Scientist: The target is a DUF3219 family protein from Thalassobacillus devorans: MEISMNDVRVNVDIQVFDQETNHIQVEFMVRGENEFHLFSNLLRENTFDIKVPEFDMDYKAKILSSSSSYNDQLTGDTPVRFSVELQEYDEENDSNWNATTATGVIGVQNWARTRALAELLQEKGILTKQEYDEKIRQVLDRDKEEMISFFTGEDRDFPQE

The starting minibinder is: MSKRLTEEQNRALAAAISLEFVIRSMPGATDEDFEEVSRKMSEALRDAFNSGKFDVRETVRELFDIALDQQDKIIARQ

The two are predicted to dock like this:
């Protein structure tokens, strides 16, 4: 099957394909130093525009893994096998996406929501500033270890429940 | 040296930013409290990132302790 990686066309054997996640594993053969260099340089990029014209697919992907192998000395005729695993790149769900940016956006939203709710409750005489400050402190201290586990990624590696 | 933070460094930075927002959400907090927390967390992160043995869990725990200590100051002032 022919696919395009940043407008470089290549005939691949698809080993794994999950259309729901756009996760693919492909293998292809090239010959000699020039093609090895071409594809090795192409695969240095962390993200790619992937096109699969046969299925009218066009998405951005990142490399999960890549490898190449060849026997003996790399010459003008040496067969080189590439194996490449690709996953659809989604900045919102990508673990390599800058966590600071995501945290900043969510933090500002929660800052505004929390302040608005607290102020409304104070205006209605339901709670005081000191009661609210003490409660925030109590919750942070109470749930500290759970929150630490969340930030360190331990909860992300655990099954739900 | 790469300018990119590691995943664990990004998690620690995200924790610091989140905890600064917790302080900013406190009605009793002042601009001085925001500046003090930001400074202390930046120092803790810098020291941890420049150590030869970065421990993300212990770093994040220190950030939580910084935030809790600042909350105690805010509450005591009221």
């Amino acid at each position: 099957m022919e696919i395009s990686m940043n407008d470089v066309r290549v005939n691949v054997d698809i080993q794994v394909f999950d259309q729901e996640t756009n996760h693919i594993q492909v293998e292809f053969m090239v010959r000699g130093e020039n093609e090895f260099h071409l594809f090795s340089n192409l695969l240095r990029e962390n993200t790619f525009d992937i096109k699969v014209p046969e299925f009218d697919m066009d998405y951005k992907a990142k490399i999960l893994s890549s490898s190449s192998s060849y026997n003996d000395q790399l010459t003008g005729d040496t067969p080189v096998r590439f194996s490449v695993e690709l996953q659809e790149y989604d900045e919102e769900n990508d673990s390599n996406w800058n966590a600071t940016t995501a945290t900043g956006v969510i933090g500002v939203q929660n800052w505004a929501r929390t302040r608005a709710l607290a102020e409304l409750l104070q205006e209605k005489g339901i709670l005081t500033k000191q009661e609210y400050d003490e409660k925030i402190r109590q919750v942070l201290d109470r749930d500290k270890e759970e929150m630490i586990s969340f930030f360190t990624g331990e909860d992300r590696d655990f099954p739900q429940e | 040296m790469s300018k990119r933070l590691t995943e664990e460094q990004n998690r620690a930075l995200a924790a610091a930013i989140s905890l600064e927002f917790v302080i900013r959400s406190m009605p009793g907090a002042t601009d001085e409290d925001f500046e003090e927390v930001s400074r202390k967390m930046s120092e803790a992160l810098r020291d941890a990132f420049n150590s030869g043995k970065f421990d993300v869990r212990e770093t994040v725990r220190e950030l939580f302790d910084i935030a809790l200590d600042q909350q105690d100051k805010i509450i005591a002032r009221q």

Colleague: Every structure here is computed, and each effect on binding comes from a calculated interface score rather than an experiment.

Scientist: What happens with Met26→Tyr? This binder loop residue rests against target Asp133 and Ile136.

Colleague: The mutant is far inferior to the starting design by the score. No reliable complex emerges, so its contacts are unknown. Perhaps a rigid ring cannot settle where flexible methionine does.

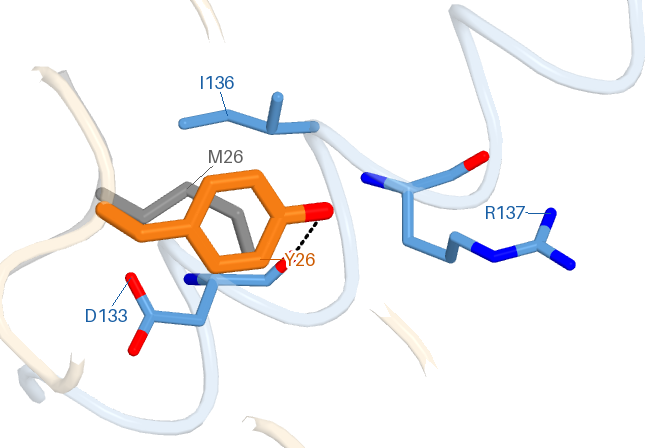
Met26→Tyr near target Asp133, Ile136 and Arg137, with the old side chain gray, the new one orange and target residues blue. These views use one predicted model apiece and draw its polar contacts as dashes; the discussion ignores those that don't recur across predictions.

Scientist: And Ile74→Lys, in the binder's third helix? The isoleucine only grazes target Asp133.

Colleague: By the model, it is much less likely to bind, and its placement is uncertain. So slight a contact doesn't explain that. Isoleucine might help hold the binder's own helices together.

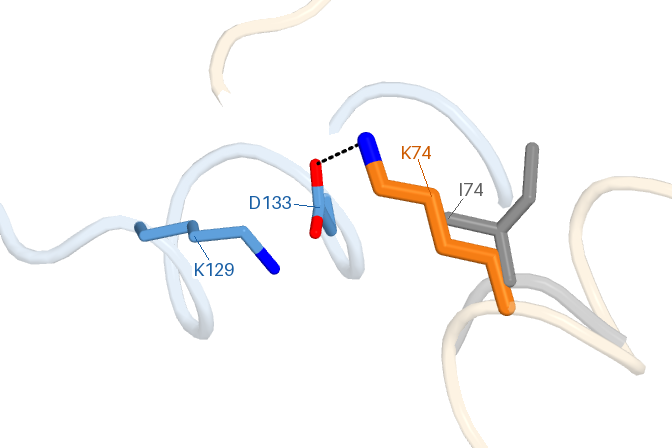
Ile74→Lys with target Lys129 and Asp133.

Scientist: On the same helix, Phe64 lies against target Leu140, Lys144, Met147, Ile148 and Phe151. How does Phe64→Arg fare?

Colleague: It is greatly inferior by the score, with no dependable docked structure. That patch is mostly hydrophobic, so burying a charge there, beside the target's positive Lys144, is probably costly.

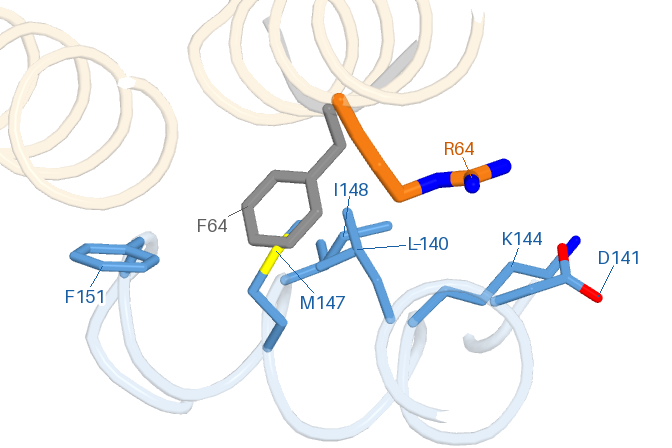
Phe64→Arg among target Leu140, Asp141, Lys144, Met147, Ile148 and Phe151.

Scientist: The binder's terminal Gln78 touches target Gln130 and hydrogen-bonds to Asp133. What about Gln78→Asn?

Colleague: The score is essentially unchanged, so the starting design remains the current lead. The shorter asparagine loses the bond and only brushes Gln130, while binder Ile75 gains a backbone hydrogen bond to that residue. The two effects may cancel.

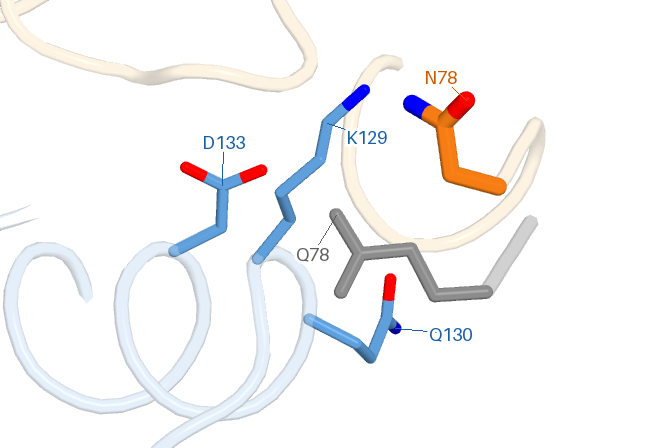
Gln78→Asn with target Lys129, Gln130 and Asp133.

Scientist: Ala15, in the binder's first helix, sits against target Phe151. What does Ala15→Trp do?

Colleague: It leaves the binder far less likely to bind, by the model, which finds no convincing arrangement for the pair. A space that suits a methyl group probably cannot take tryptophan's double ring.

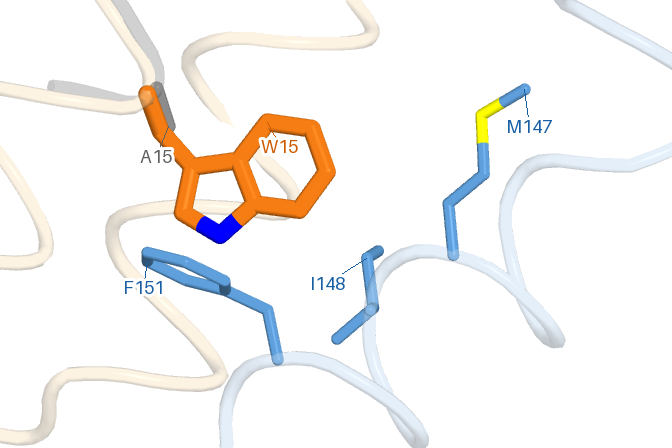
Ala15→Trp beside target Met147, Ile148 and Phe151.

Scientist: A turn earlier, Arg11 contacts target Phe151 and Thr152 and hydrogen-bonds to the Phe151 backbone. How about Arg11→Gln?

Colleague: That mutant is inferior by the score. Glutamine touches both residues but makes no hydrogen bond, and binder Arg57 loses contact with target Thr152. The smaller side chain may offer too little to replace what arginine supplies.

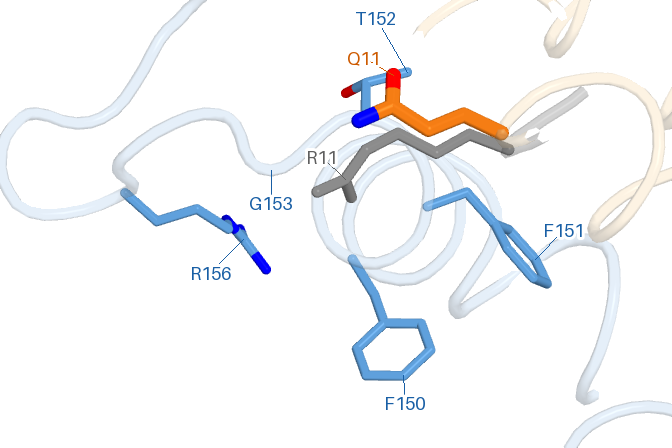
Arg11→Gln with target Phe150, Phe151, Thr152, Gly153 and Arg156.

Scientist: Binder Ile17 leans on target Thr103. What comes of Ile17→Gln?

Colleague: The model finds it about as likely to bind as the current lead. Glutamine keeps the contact. Threonine has both a methyl and a hydroxyl, which may let it accept either kind of neighbour.

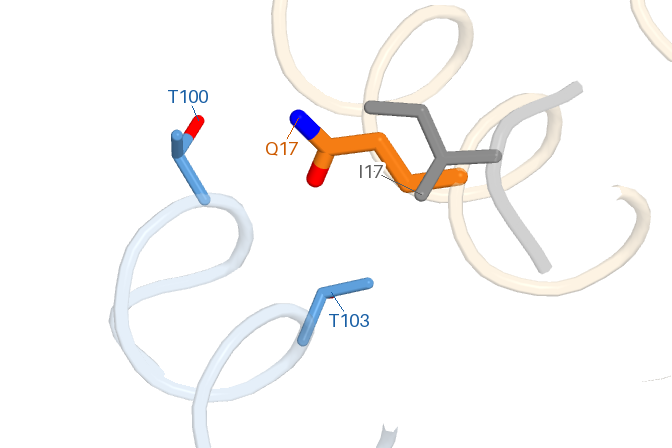
Ile17→Gln near target Thr100 and Thr103.

Scientist: And Leu19→Gln, where the first helix meets target Leu140?

Colleague: By the score, it is inferior. Glutamine hardly reaches Leu140, binder Phe64 loses that contact, and binder Arg11 loses its hydrogen bond. Binder Val22 and Ala14 pick up target Leu140 and Phe151, respectively, but a polar amide seems a poor substitute in this hydrophobic cluster.

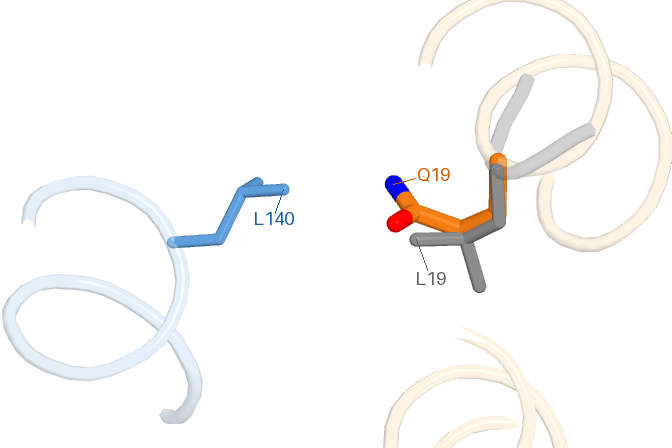
Leu19→Gln opposite target Leu140.

Scientist: Back to Arg11, with its contacts to target Phe151 and Thr152 and its bond to the backbone. What about Arg11→Trp?

Colleague: It comes out level with the current lead by the score. Tryptophan lies against target Phe150, Phe151 and Arg156, while binder Ser18 loses touch with Phe151. The hydrogen bond is gone here too, so broad ring contact can apparently stand in for it in a way glutamine cannot.

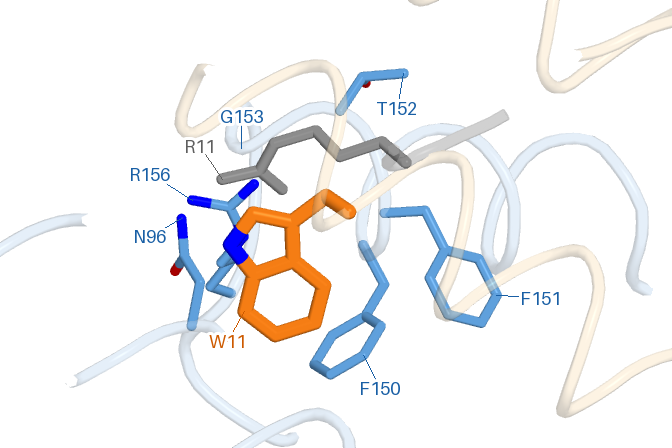
Arg11→Trp with target Asn96, Phe150, Phe151, Thr152, Gly153 and Arg156.

Scientist: Leu68, on the third helix, nestles among target Arg137, Leu140 and Asp141. How does Leu68→Trp do?

Colleague: Binding becomes much less likely, by the model, and no trustworthy complex forms. Leucine probably fills the available room, so a bulkier group would push the helices apart.

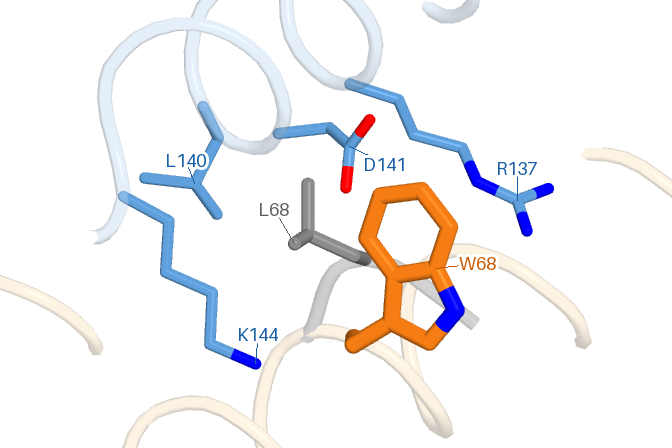
Leu68→Trp among target Arg137, Leu140, Asp141 and Lys144.

Scientist: Earlier in that helix, Val56 touches target Thr152. And Val56→Gln?

Colleague: It is neither superior nor inferior by the score. Glutamine still meets Thr152, suggesting an edge position where a polar tip can stay in water.

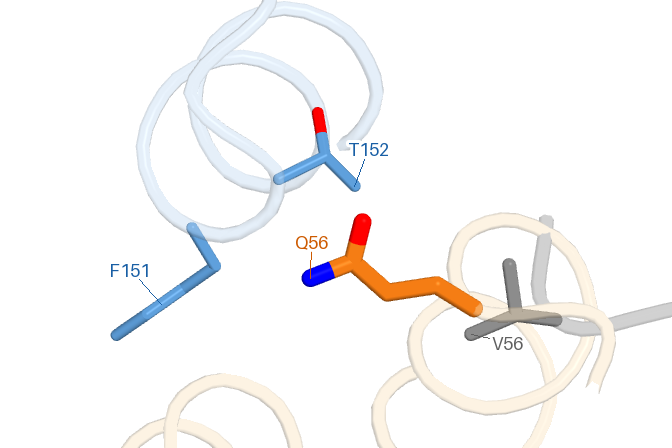
Val56→Gln near target Phe151 and Thr152.

Scientist: What about Met26→Phe, again at the loop position against target Asp133 and Ile136?

Colleague: The score rates it far inferior, and the model cannot place it with confidence. Since phenylalanine fares like tyrosine, the ring they share is a likelier cause than tyrosine's hydroxyl.

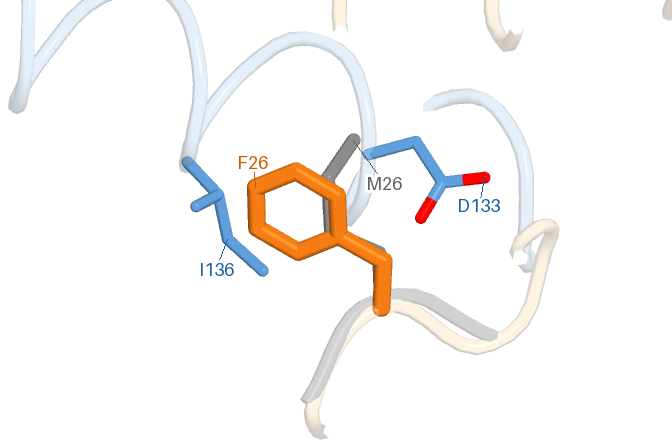
Met26→Phe with target Asp133 and Ile136, the variant overlaid on the earlier design's pose.

Scientist: Binder Arg24 rests on target Trp111 and has backbone hydrogen bonds with Trp111 and Arg115. What does Arg24→Lys give?

Colleague: No real difference in the score. The bonds disappear, but lysine still lies on Trp111. A long, positive side chain against that ring may be enough.

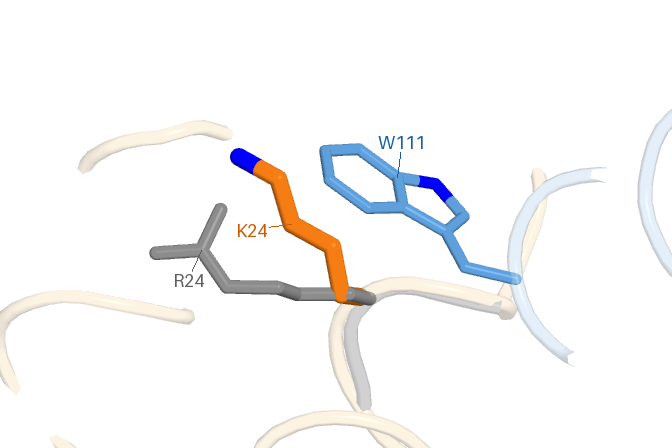
Arg24→Lys at target Trp111, with the old binder overlaid on the new pose.

Scientist: How about Phe64→Trp, in the patch formed by target Leu140, Lys144, Met147, Ile148 and Phe151?

Colleague: The mutant is less likely to bind, by the model, though the drop is smaller than with arginine. Tryptophan keeps those contacts and adds a hydrogen bond to the Leu140 backbone, and binder Ala14 reaches Phe151. The contacts don't explain the loss; the larger ring may simply fit less comfortably.

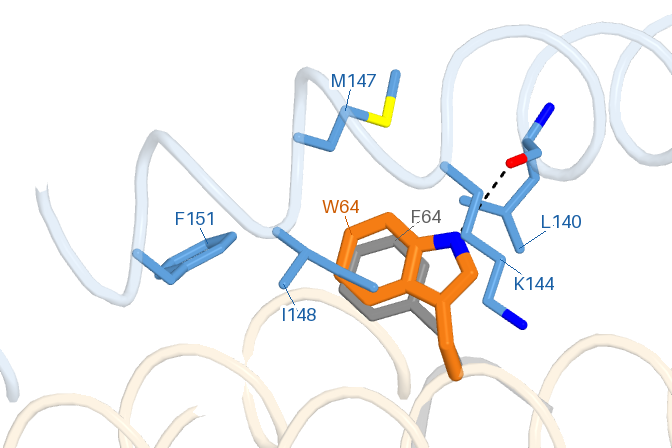
Phe64→Trp among target Leu140, Lys144, Met147, Ile148 and Phe151.

Scientist: Phe21, on the first helix, covers target Gly107, Val108 and Trp111. What happens with Phe21→Asp?

Colleague: It is inferior by the score. Aspartate only skims Gly107, binder Arg24 loses its backbone bond with target Trp111, and binder Ser25 leaves target Thr114. Glycine leaves a hollow on a helix surface, which a ring probably fills far better than a short, charged group.

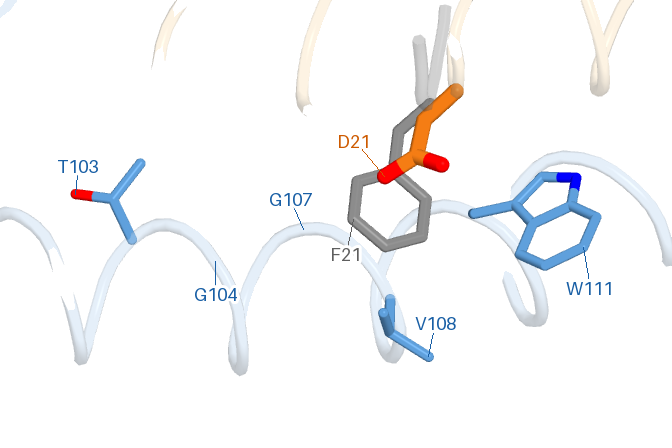
Phe21→Asp with target Thr103, Gly104, Gly107, Val108 and Trp111.

Scientist: And Leu19→Asn, replacing the leucine against target Leu140?

Colleague: The model makes this one less likely to bind. As with glutamine, the Leu140 contact fades and binder Arg11 loses its hydrogen bond, while binder Ala14 gains target Phe151. Both amides point to a preference for a hydrophobic side chain here.

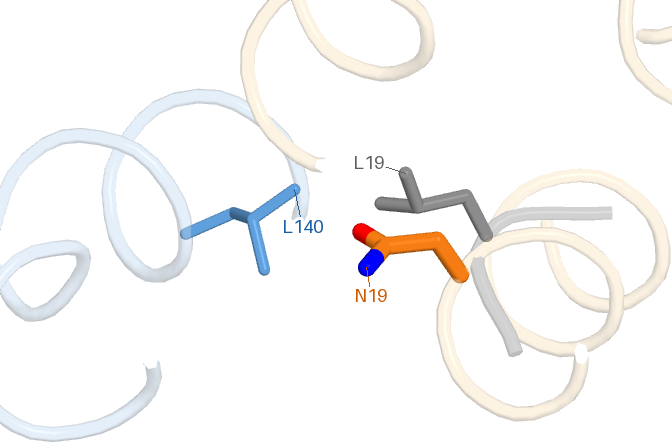
Leu19→Asn opposite target Leu140.

Scientist: Ala14 itself touches only target Thr103 in the current lead. What does Ala14→Gln do?

Colleague: It is superior by the score and becomes the current lead. Glutamine contacts target Ala99, Thr100, Thr103 and Phe151 and hydrogen-bonds to Thr100 and Arg156. Binder Asn10 also gains a bond to Thr100. Alanine seems to leave unused space, lined with polar groups that suit an amide.

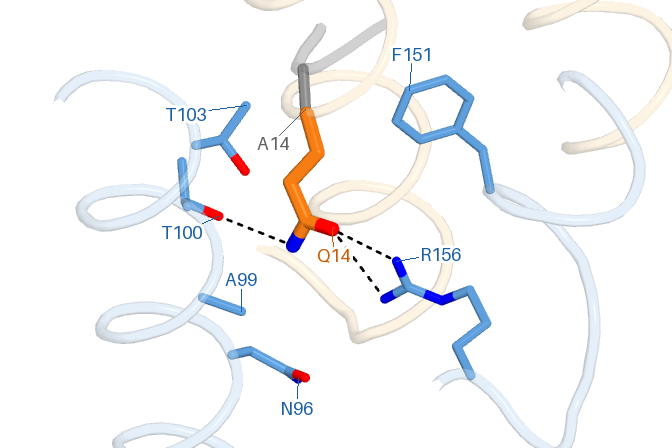
Ala14→Gln with target Asn96, Ala99, Thr100, Thr103, Phe151 and Arg156.

Scientist: With Gln14 in place, what about Pro27→Leu? That loop proline touches target Lys129 and Tyr132.

Colleague: This mutant is more likely to bind than the current lead, by the model, and replaces it. Leucine keeps both contacts, adds target Arg115, Ala118 and Glu119, and forms a backbone hydrogen bond with Asp133. Binder Phe21 gains target Gly104, and binder Gln78 gains target Lys129 and a bond to the Gln130 backbone, though binder Arg57 loses a bond to target Thr152. Leucine probably reaches further between the target's helices, and unlike proline it has a backbone NH to donate.

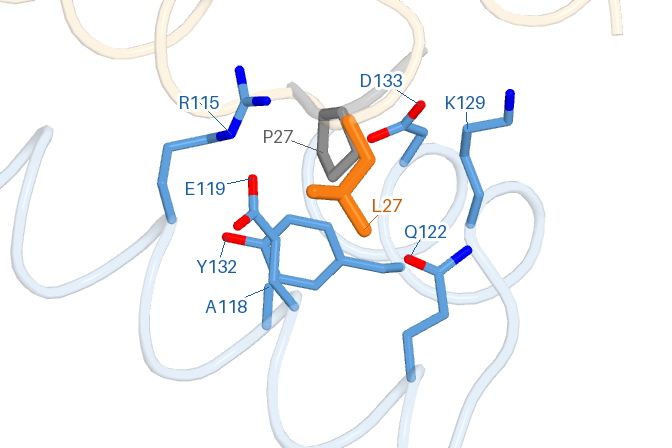
Pro27→Leu with target Arg115, Ala118, Glu119, Gln122, Lys129, Tyr132 and Asp133.

Scientist: Which design is best overall?

Colleague: The one carrying Ala14→Gln + Pro27→Leu: MSKRLTEEQNRALQAAISLEFVIRSMLGATDEDFEEVSRKMSEALRDAFNSGKFDVRETVRELFDIALDQQDKIIARQ

It is far superior to the start by the score, and its interface is predicted with confidence. In that complex, binder Gln14 keeps its bond to target Thr100, though its contacts with Phe151 and Arg156 no longer appear.

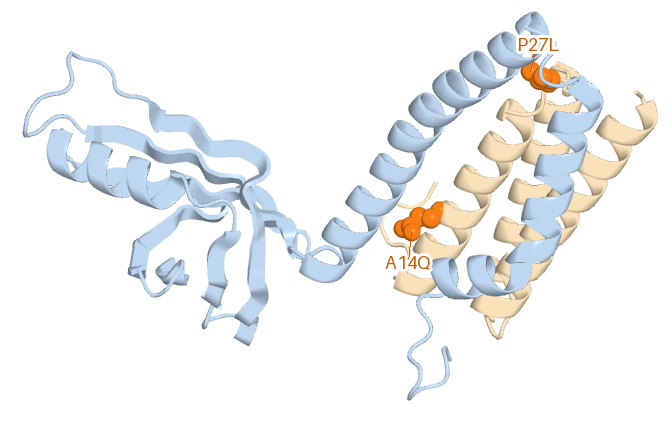
The whole final complex, with the target pale blue, the binder pale orange and side chains that differ from the start as orange spheres.

Scientist: So what does this target want from a binder?

Colleague: The predictions favor well-fitted hydrophobic side chains at the centre: binder Phe64 on the patch from target Leu140 to Phe151, Leu19 and Leu68 against target Leu140, and Phe21 over target Gly107 and Trp111. They also favor a small residue at binder position 15, flexible methionine at 26 and isoleucine at 74.

The gains come from extending contact, with glutamine at binder position 14 near the target's threonines and leucine at 27 between its helices. Position 11 does best with a large side chain, arginine or tryptophan, while 17, 24, 56 and 78 tolerate the polar replacements tried. Salt bridges from binder Arg57, Arg61, Asp65 and Asp72 flank the core, but their value is untested.

The predictions argue against polar or charged groups at binder positions 19, 21 and 64, lysine at 74, rings at 26, and tryptophan at 15, 64 or 68.